User: A helical tyrosine stands out on this face of a DUF3019 domain-containing protein from Colwelliaceae, and an antibody Fv sits against it.

The target sequence is MFSKWDIGVVLLTYGFFSTFTVSAQQQPATIMLSTNLSAMPAKCITLTQGRQCFASVTLRWQAPVKGNYCIYQEGKKQALDCWYNQQQNTTTFEFESSKSLQYKLVAYDQDQVIAHALIEVSWVHEASPRKRRWRLF

The starting antibody is VH: EVQLQESGAELVRPGTSVKMSCKAAGYTSPFYVIGWVKQRPGHGLEWIGDIMPEFGKTNYNEKFKGKATLTADTSSSTAYMQLSSLTSEDSALYYCARSSVVVKDNDDYWGQGTLVTVSA VL: DIVMTQSPASLSASVGETVTITCRASENIDSDLTWYQQKQGKSPQLLVYNANKLAEGVPSRFSGSGSGTQFSLKINSLQPEDFGSYYCQHIDRYPLTFGTGTKLEIK

Modelled complex:
Amino acid sequence: MFSKWDIGVVLLTYGFFSTFTVSAQQQPATIMLSTNLSAMPAKCITLTQGRQCFASVTLRWQAPVKGNYCIYQEGKKQALDCWYNQQQNTTTFEFESSKSLQYKLVAYDQDQVIAHALIEVSWVHEASPRKRRWRLF
Amino acid sequence: EVQLQESGAELVRPGTSVKMSCKAAGYTSPFYVIGWVKQRPGHGLEWIGDIMPEFGKTNYNEKFKGKATLTADTSSSTAYMQLSSLTSEDSALYYCARSSVVVKDNDDYWGQGTLVTVSA
Amino acid sequence: DIVMTQSPASLSASVGETVTITCRASENIDSDLTWYQQKQGKSPQLLVYNANKLAEGVPSRFSGSGSGTQFSLKINSLQPEDFGSYYCQHIDRYPLTFGTGTKLEIK
Repeated sequence: MFSKWDIGVVLLTYGFFSTFTVSAQQQPATIMLSTNLSAMPAKCITLTQGRQCFASVTLRWQAPVKGNYCIYQEGKKQALDCWYNQQQNTTTFEFESSKSLQYKLVAYDQDQVIAHALIEVSWVHEASPRKRRWRLF
Repeated sequence: EVQLQESGAELVRPGTSVKMSCKAAGYTSPFYVIGWVKQRPGHGLEWIGDIMPEFGKTNYNEKFKGKATLTADTSSSTAYMQLSSLTSEDSALYYCARSSVVVKDNDDYWGQGTLVTVSA
Repeated sequence: DIVMTQSPASLSASVGETVTITCRASENIDSDLTWYQQKQGKSPQLLVYNANKLAEGVPSRFSGSGSGTQFSLKINSLQPEDFGSYYCQHIDRYPLTFGTGTKLEIK
């Protein structure tokens, strides 16, 4: 996908060794971690629709390979948190919003979103409607 | 502490190009951007663009697309800005600034500025 | 692009006074506003980030406030070192435009 001069280097050996390169560099024998971003809690409940909802939220993430990863709130330029050369971690923050917000896990070096999480805001009571009704007669 | 050193002043002719540098020294995190800012007397500060040096992603103010080209060399911790097709409107002081990608880190470092004078 | 408009454009005040500078965004930027101070002949310096958080080493006589489209920088008990130019900048989305600037001069 990138047109930067990525040159695949073919290793030329002048040795006539009967070397078999076993391509054993493959799979981590362990289960590769799936890509995931999750929130606990994933819901914030306020008393009345439209009020700010407050919660201490922990986001947990994992990725199939070690790398540099960041979590962003959708629409924000700055990251909530970032990790150097890791494959999983968590971050805890004070959520404050009157509406549901989406978060994304980004593979920083590739500038690629690899997972999403939603923190949903819900309520016990409907917001009181404004008095817009006609007084009938 | 991070310190940014910009290259020295430039006196250049219209229609030429100039390339300036911004070198970081001291401890740095990989999670940062290098931004570039133009200042002319009486015109305040103008954001030109920024670069994420670790993968070379750039963002430009549309006003400066085609004028400014941002690059970086992570092995030397140096970012570059090239200005092309210079006119008298390009005579200004140009700052580089380093800002964290992570909101909680709240650090921001500025170079001393590179003065560019385009002499007709 | 989001247009950032500062008011006033210039302001004269005496040491010991309290001043307020305002910054208006043409669109909602939540709290993604930064304030810079620039003294004559010097680079800009970060004062406030996230609208109301003081940068390291900034005296408590500075305070930022606001969200959405209206923001203020307040300087209590002005000191001689506070004179200079002040700029807001939003970091909500590209381009990261600066405000028009406020020059604070000694009376």

How should I read the results?

Expert: Every structure and every gain, loss or tie is a computed estimate, not a measurement. H: and L: mark the antibody's heavy and light chains, each numbered sequentially; unprefixed residues, such as that tyrosine, Tyr108, are the target's. Each step is compared with the parent sequence, the best design so far.

User: In CDR-H2, H:Phe55 rests against Tyr108 and Asp109. What does H:Phe55Tyr do?

Expert: Predicted affinity increases, and the replacement is kept. The ring trades Tyr108 for Asp111 while staying on Asp109, and H:Pro30 gains a backbone hydrogen bond to Tyr108. A hydroxyl-bearing ring probably suits this acidic patch better.

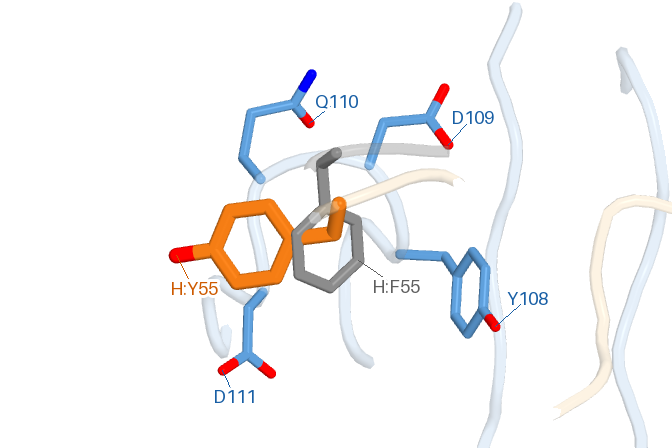
H:Phe55Tyr beside Tyr108, Asp109, Gln110 and Asp111, with the old side chain gray, the new one orange and target residues blue. These views use one predicted model apiece and draw its polar contacts as dashes; the text follows the consensus of the predictions, so the two can differ.

User: L:Asp92, in CDR-L3, forms a salt bridge with Lys76. How does L:Asp92Leu fare?

Expert: It comes out ahead in the prediction and joins the parent sequence. Leucine lies against Lys76, its backbone hydrogen-bonds to that of Lys77, and H:Val103 gains contact with Ala79 and Leu80. The salt bridge may be dispensable because L:Asp30 and L:Asp32 already pair with Lys76.

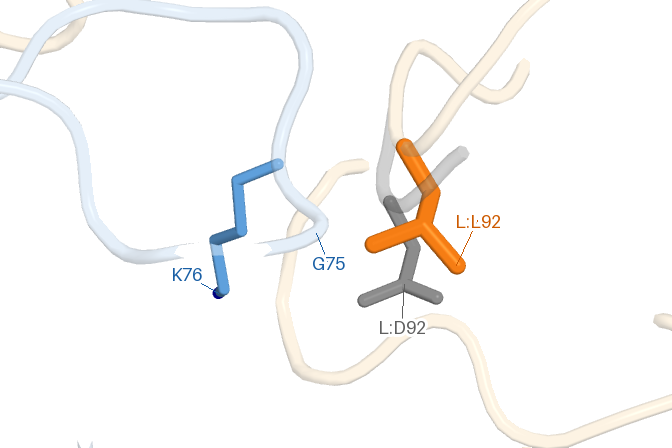
L:Asp92Leu near Gly75 and Lys76.

User: H:Phe31, in CDR-H1, touches Asn68, Cys70, Cys82, Trp83, Tyr84 and Tyr108. What about H:Phe31Gly?

Expert: Predicted affinity decreases sharply, and no reliable binding arrangement emerges. Glycine has no side chain to fill this largely hydrophobic pocket, so an anchor is probably lost. Phenylalanine stays.

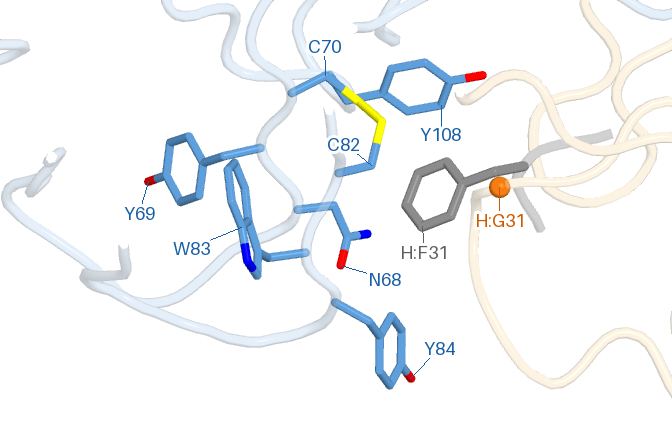
H:Phe31Gly among Asn68, Cys70, Cys82, Trp83, Tyr84 and Tyr108.

User: H:Asp108, in CDR-H3, has no lasting contact with the target. Does H:Asp108Asn matter?

Expert: The prediction is essentially unchanged, so the parent sequence stands. Asparagine also stays clear of the target, which may explain the tie, although H:Val103 loses its side-on contact with Ala79.

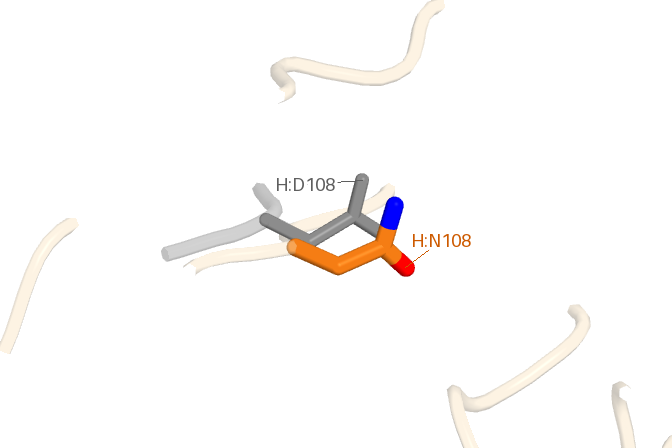
H:Asp108Asn, with no target residue near enough to draw.

User: L:Tyr94, in CDR-L3, leans on Lys77. What happens with L:Tyr94Trp?

Expert: It is predicted to weaken binding and is dropped. Tryptophan still meets only Lys77, while H:Val103 nestles less closely against Ala79. The larger ring may nudge neighboring loops without adding anything useful.

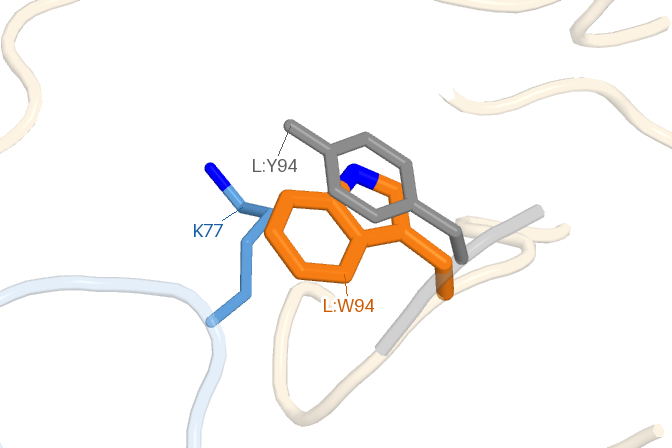
L:Tyr94Trp beside Lys77.

User: H:Val101, in CDR-H3, touches Tyr72 and Tyr108 and shares a backbone hydrogen bond with Ala79. L:Leu92 meets Lys76 and Lys77. What if H:Val101Tyr and L:Leu92Glu come together?

Expert: The pair falls far behind in the prediction, with no trustworthy placement on the target. Tyrosine might crowd valine's niche, or glutamate might overload an already acidic cluster, but their effects cannot be separated. Neither is kept.

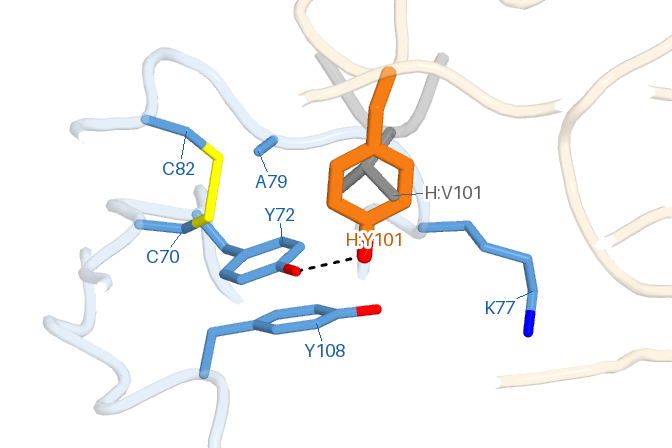
H:Val101Tyr near Cys70, Tyr72, Ala79, Cys82 and Tyr108.

User: Next door, H:Val102 lies against Asp81 and Cys82. And H:Val102Ile?

Expert: Predicted affinity holds about level, and valine remains. Isoleucine keeps Cys82 but not Asp81, while H:Tyr32 gains a backbone hydrogen bond to Tyr108. The position seems to tolerate a slightly larger branched, nonpolar side chain.

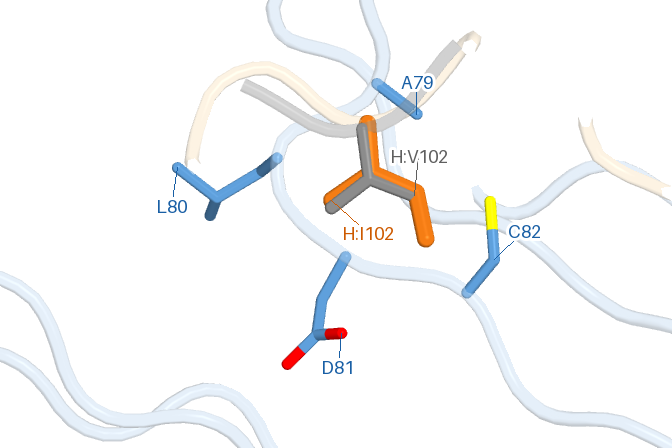
H:Val102Ile near Ala79, Leu80, Asp81 and Cys82, with the old binder laid onto the new pose.

User: What about H:Tyr55His, L:Asp30Ile, L:Leu92Phe and L:Tyr94Leu together? H:Tyr55 covers Asp109, Gln110 and Asp111; L:Asp30, in CDR-L1, pairs with Lys76; L:Leu92 meets both lysines; and L:Tyr94 touches Lys77.

Expert: This variant is predicted to bind much worse and is discarded. Its position on the target is uncertain. Removing a partner charge for Lys76 while reshaping both ends of the interface may be too disruptive, though no single replacement can be blamed.

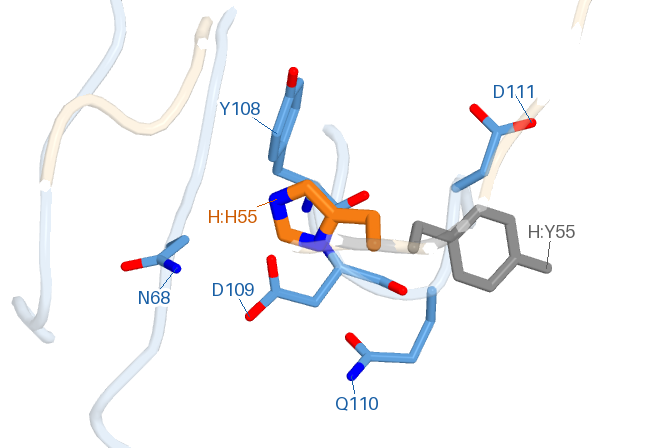
H:Tyr55His near Tyr108, Asp109, Gln110 and Asp111, with the variant laid onto the earlier design's pose.

User: Consider H:Glu54Gly, H:Val103Pro, H:Asp108Asn and L:Ile91Thr. H:Glu54, in CDR-H2, grazes Asp109; H:Val103 touches Gln78, Ala79 and Leu80, with a backbone hydrogen bond to Ala79; H:Asp108 is clear of the target; and L:Ile91, in CDR-L3, rests on Gln78. What results?

Expert: The set is predicted to strengthen binding and becomes the parent sequence. L:Thr91 adds a hydrogen bond to its Gln78 contact. H:Pro103, lacking an amide hydrogen, loses the Ala79 bond and keeps only Gln78. H:Gly54 and H:Asn108 make no stable contact. Elsewhere, H:Tyr32 gains a backbone hydrogen bond to Tyr108, and H:Val101 leaves Tyr72.

A polar partner for Gln78, a stiffer loop or less negative charge near Asp109 could each help. None is isolated; only H:Asp108Asn has appeared alone, as a tie.

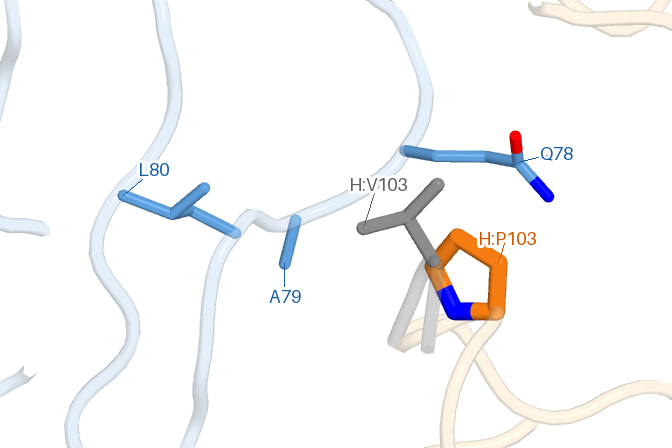
H:Val103Pro beside Gln78, Ala79 and Leu80.

User: H:Ser100, in CDR-H3, has no persistent target contact in this parent sequence. What does H:Ser100Pro do?

Expert: Predicted affinity decreases steeply, and the complex cannot be modelled with confidence, so serine stays. Direct contacts do not explain this. Proline restricts the backbone and may, in these particular surroundings, misalign the loop.

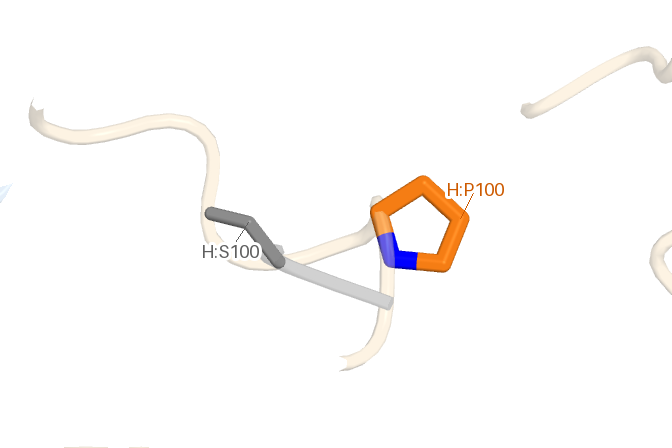
H:Ser100Pro, with no target residue within drawing range.

User: Back at H:Val102, against Asp81 and Cys82, how does H:Val102His fare?

Expert: It comes out far behind in the prediction and is set aside. Histidine touches Cys82 and hydrogen-bonds to its backbone, and H:Pro103 reaches Ala79, Leu80 and Asp81. However, L:Thr91 loses Gln78 entirely, and H:Pro30 loses its bond to Tyr108. Unlike isoleucine, the polar ring probably shifts the fit at the expense of contacts elsewhere.

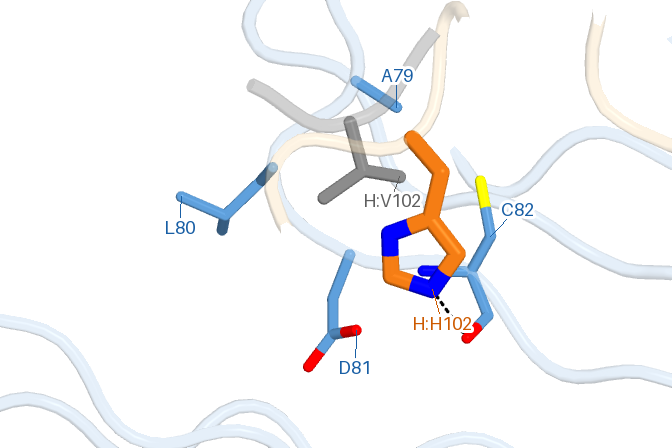
H:Val102His near Ala79, Leu80, Asp81 and Cys82.

User: In CDR-H1, H:Pro30 touches Tyr84 and makes that backbone bond to Tyr108, while H:Phe31 fills its pocket. What about H:Pro30Tyr with H:Phe31Tyr?

Expert: The pair is predicted to bind worse and is not kept. H:Tyr30 touches Asn68, Tyr84, Tyr108 and Asp109, hydrogen-bonding to Asn68 and Asp109 instead of Tyr108. H:Tyr31 gives up Tyr84 but bonds to the backbones of Tyr69 and Trp83, and H:Val101 regains Tyr72. These richer contacts do not explain the decrease. Burying a hydroxyl or losing proline's rigidity could be the cost.

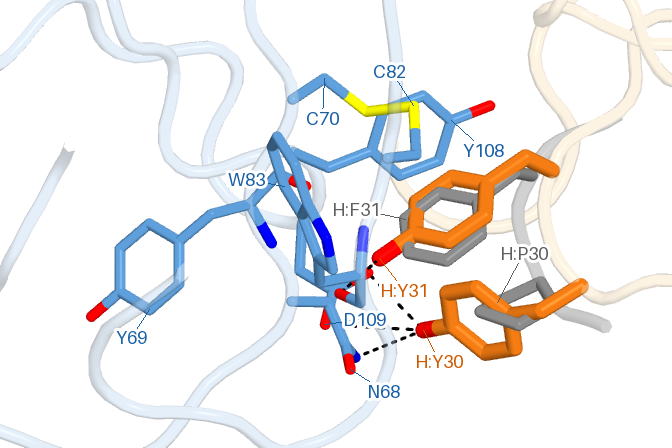
H:Phe31Tyr and H:Pro30Tyr near Asn68, Cys70, Cys82, Trp83, Tyr108 and Asp109.

User: H:Val33, in CDR-H1, only brushes Lys77, and H:Ser100 remains out of contact. What happens with H:Val33Thr plus H:Ser100Pro?

Expert: Predicted affinity increases, and both are carried forward. H:Thr33 still just skims Lys77, H:Pro100 stays off the target, and H:Val101 recovers Tyr72. Because the proline alone does so poorly in the same parent sequence, threonine appears to change how it is accommodated. The contacts do not show how, and threonine alone is untested.

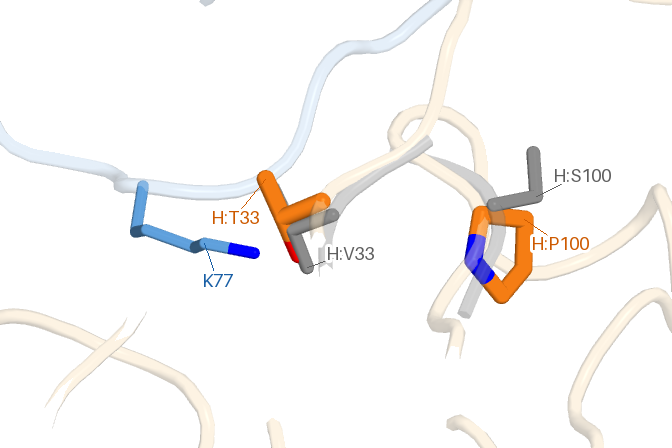
H:Val33Thr and H:Ser100Pro, shown with Lys77.

User: How about H:Thr33Arg, H:Tyr55Phe, L:Arg93Lys and L:Leu96Phe? H:Thr33 skims Lys77 and H:Tyr55 covers Asp109 through Asp111. In CDR-L3, L:Arg93 grazes Gly75 and Lys77, and L:Leu96 presses against Lys77.

Expert: Together they are predicted to weaken binding greatly, leaving no dependable model of the complex, and the parent sequence stands. Extra positive charge and bulk near Lys77 are plausible causes, and the favorable H:Tyr55 is also undone, but the individual shares are unknown.

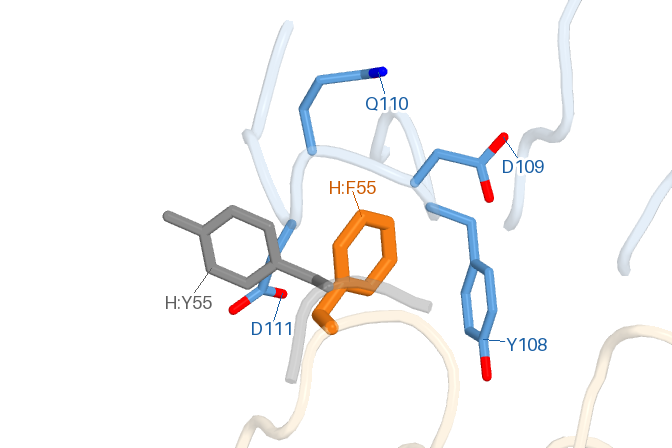
H:Tyr55Phe beside Tyr108, Asp109, Gln110 and Asp111.

User: Which design is best overall?

Expert: The one combining H:Val33Thr, H:Glu54Gly, H:Phe55Tyr, H:Ser100Pro, H:Val103Pro, H:Asp108Asn, L:Ile91Thr and L:Asp92Leu. It is predicted to bind far better than the start, with a confidently modelled interface.

Its sequence is VH: EVQLQESGAELVRPGTSVKMSCKAAGYTSPFYTIGWVKQRPGHGLEWIGDIMPGYGKTNYNEKFKGKATLTADTSSSTAYMQLSSLTSEDSALYYCARSPVVPKDNDNYWGQGTLVTVSA VL: DIVMTQSPASLSASVGETVTITCRASENIDSDLTWYQQKQGKSPQLLVYNANKLAEGVPSRFSGSGSGTQFSLKINSLQPEDFGSYYCQHTLRYPLTFGTGTKLEIK

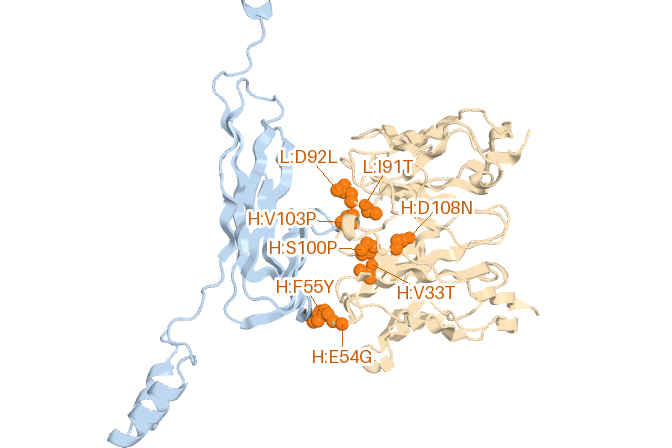
The whole final complex, with the target pale blue, the binder pale orange and side chains that differ from the start as orange spheres.

User: So what does this target want from a binder?

Expert: The predictions favor an aromatic anchor, H:Phe31, in the pocket bounded by Cys70, Cys82, Trp83, Tyr84 and Tyr108. Beside it, they favor compact nonpolar residues: H:Val101, with its backbone bonded to Ala79, and valine or isoleucine at H:102 against Cys82. The acidic helix edge suits H:Tyr55, with H:Lys57 pairing with Asp111.

In the best model, Lys76 is held by acidic L:Asp30 and L:Asp32 and nonpolar L:Leu92, Lys77 by L:Tyr94 and L:Leu96, and Gln78 by small, polar L:Thr91 and H:Pro103. Several of these are never tested individually.

The predictions disfavor emptying the H:31 pocket, histidine at H:102, tryptophan at L:94, paired tyrosines at H:30 and H:31, and H:Pro100 without H:Thr33. Added hydrogen bonds help only when the rest of the fit is preserved, and even then are no guarantee of higher predicted affinity.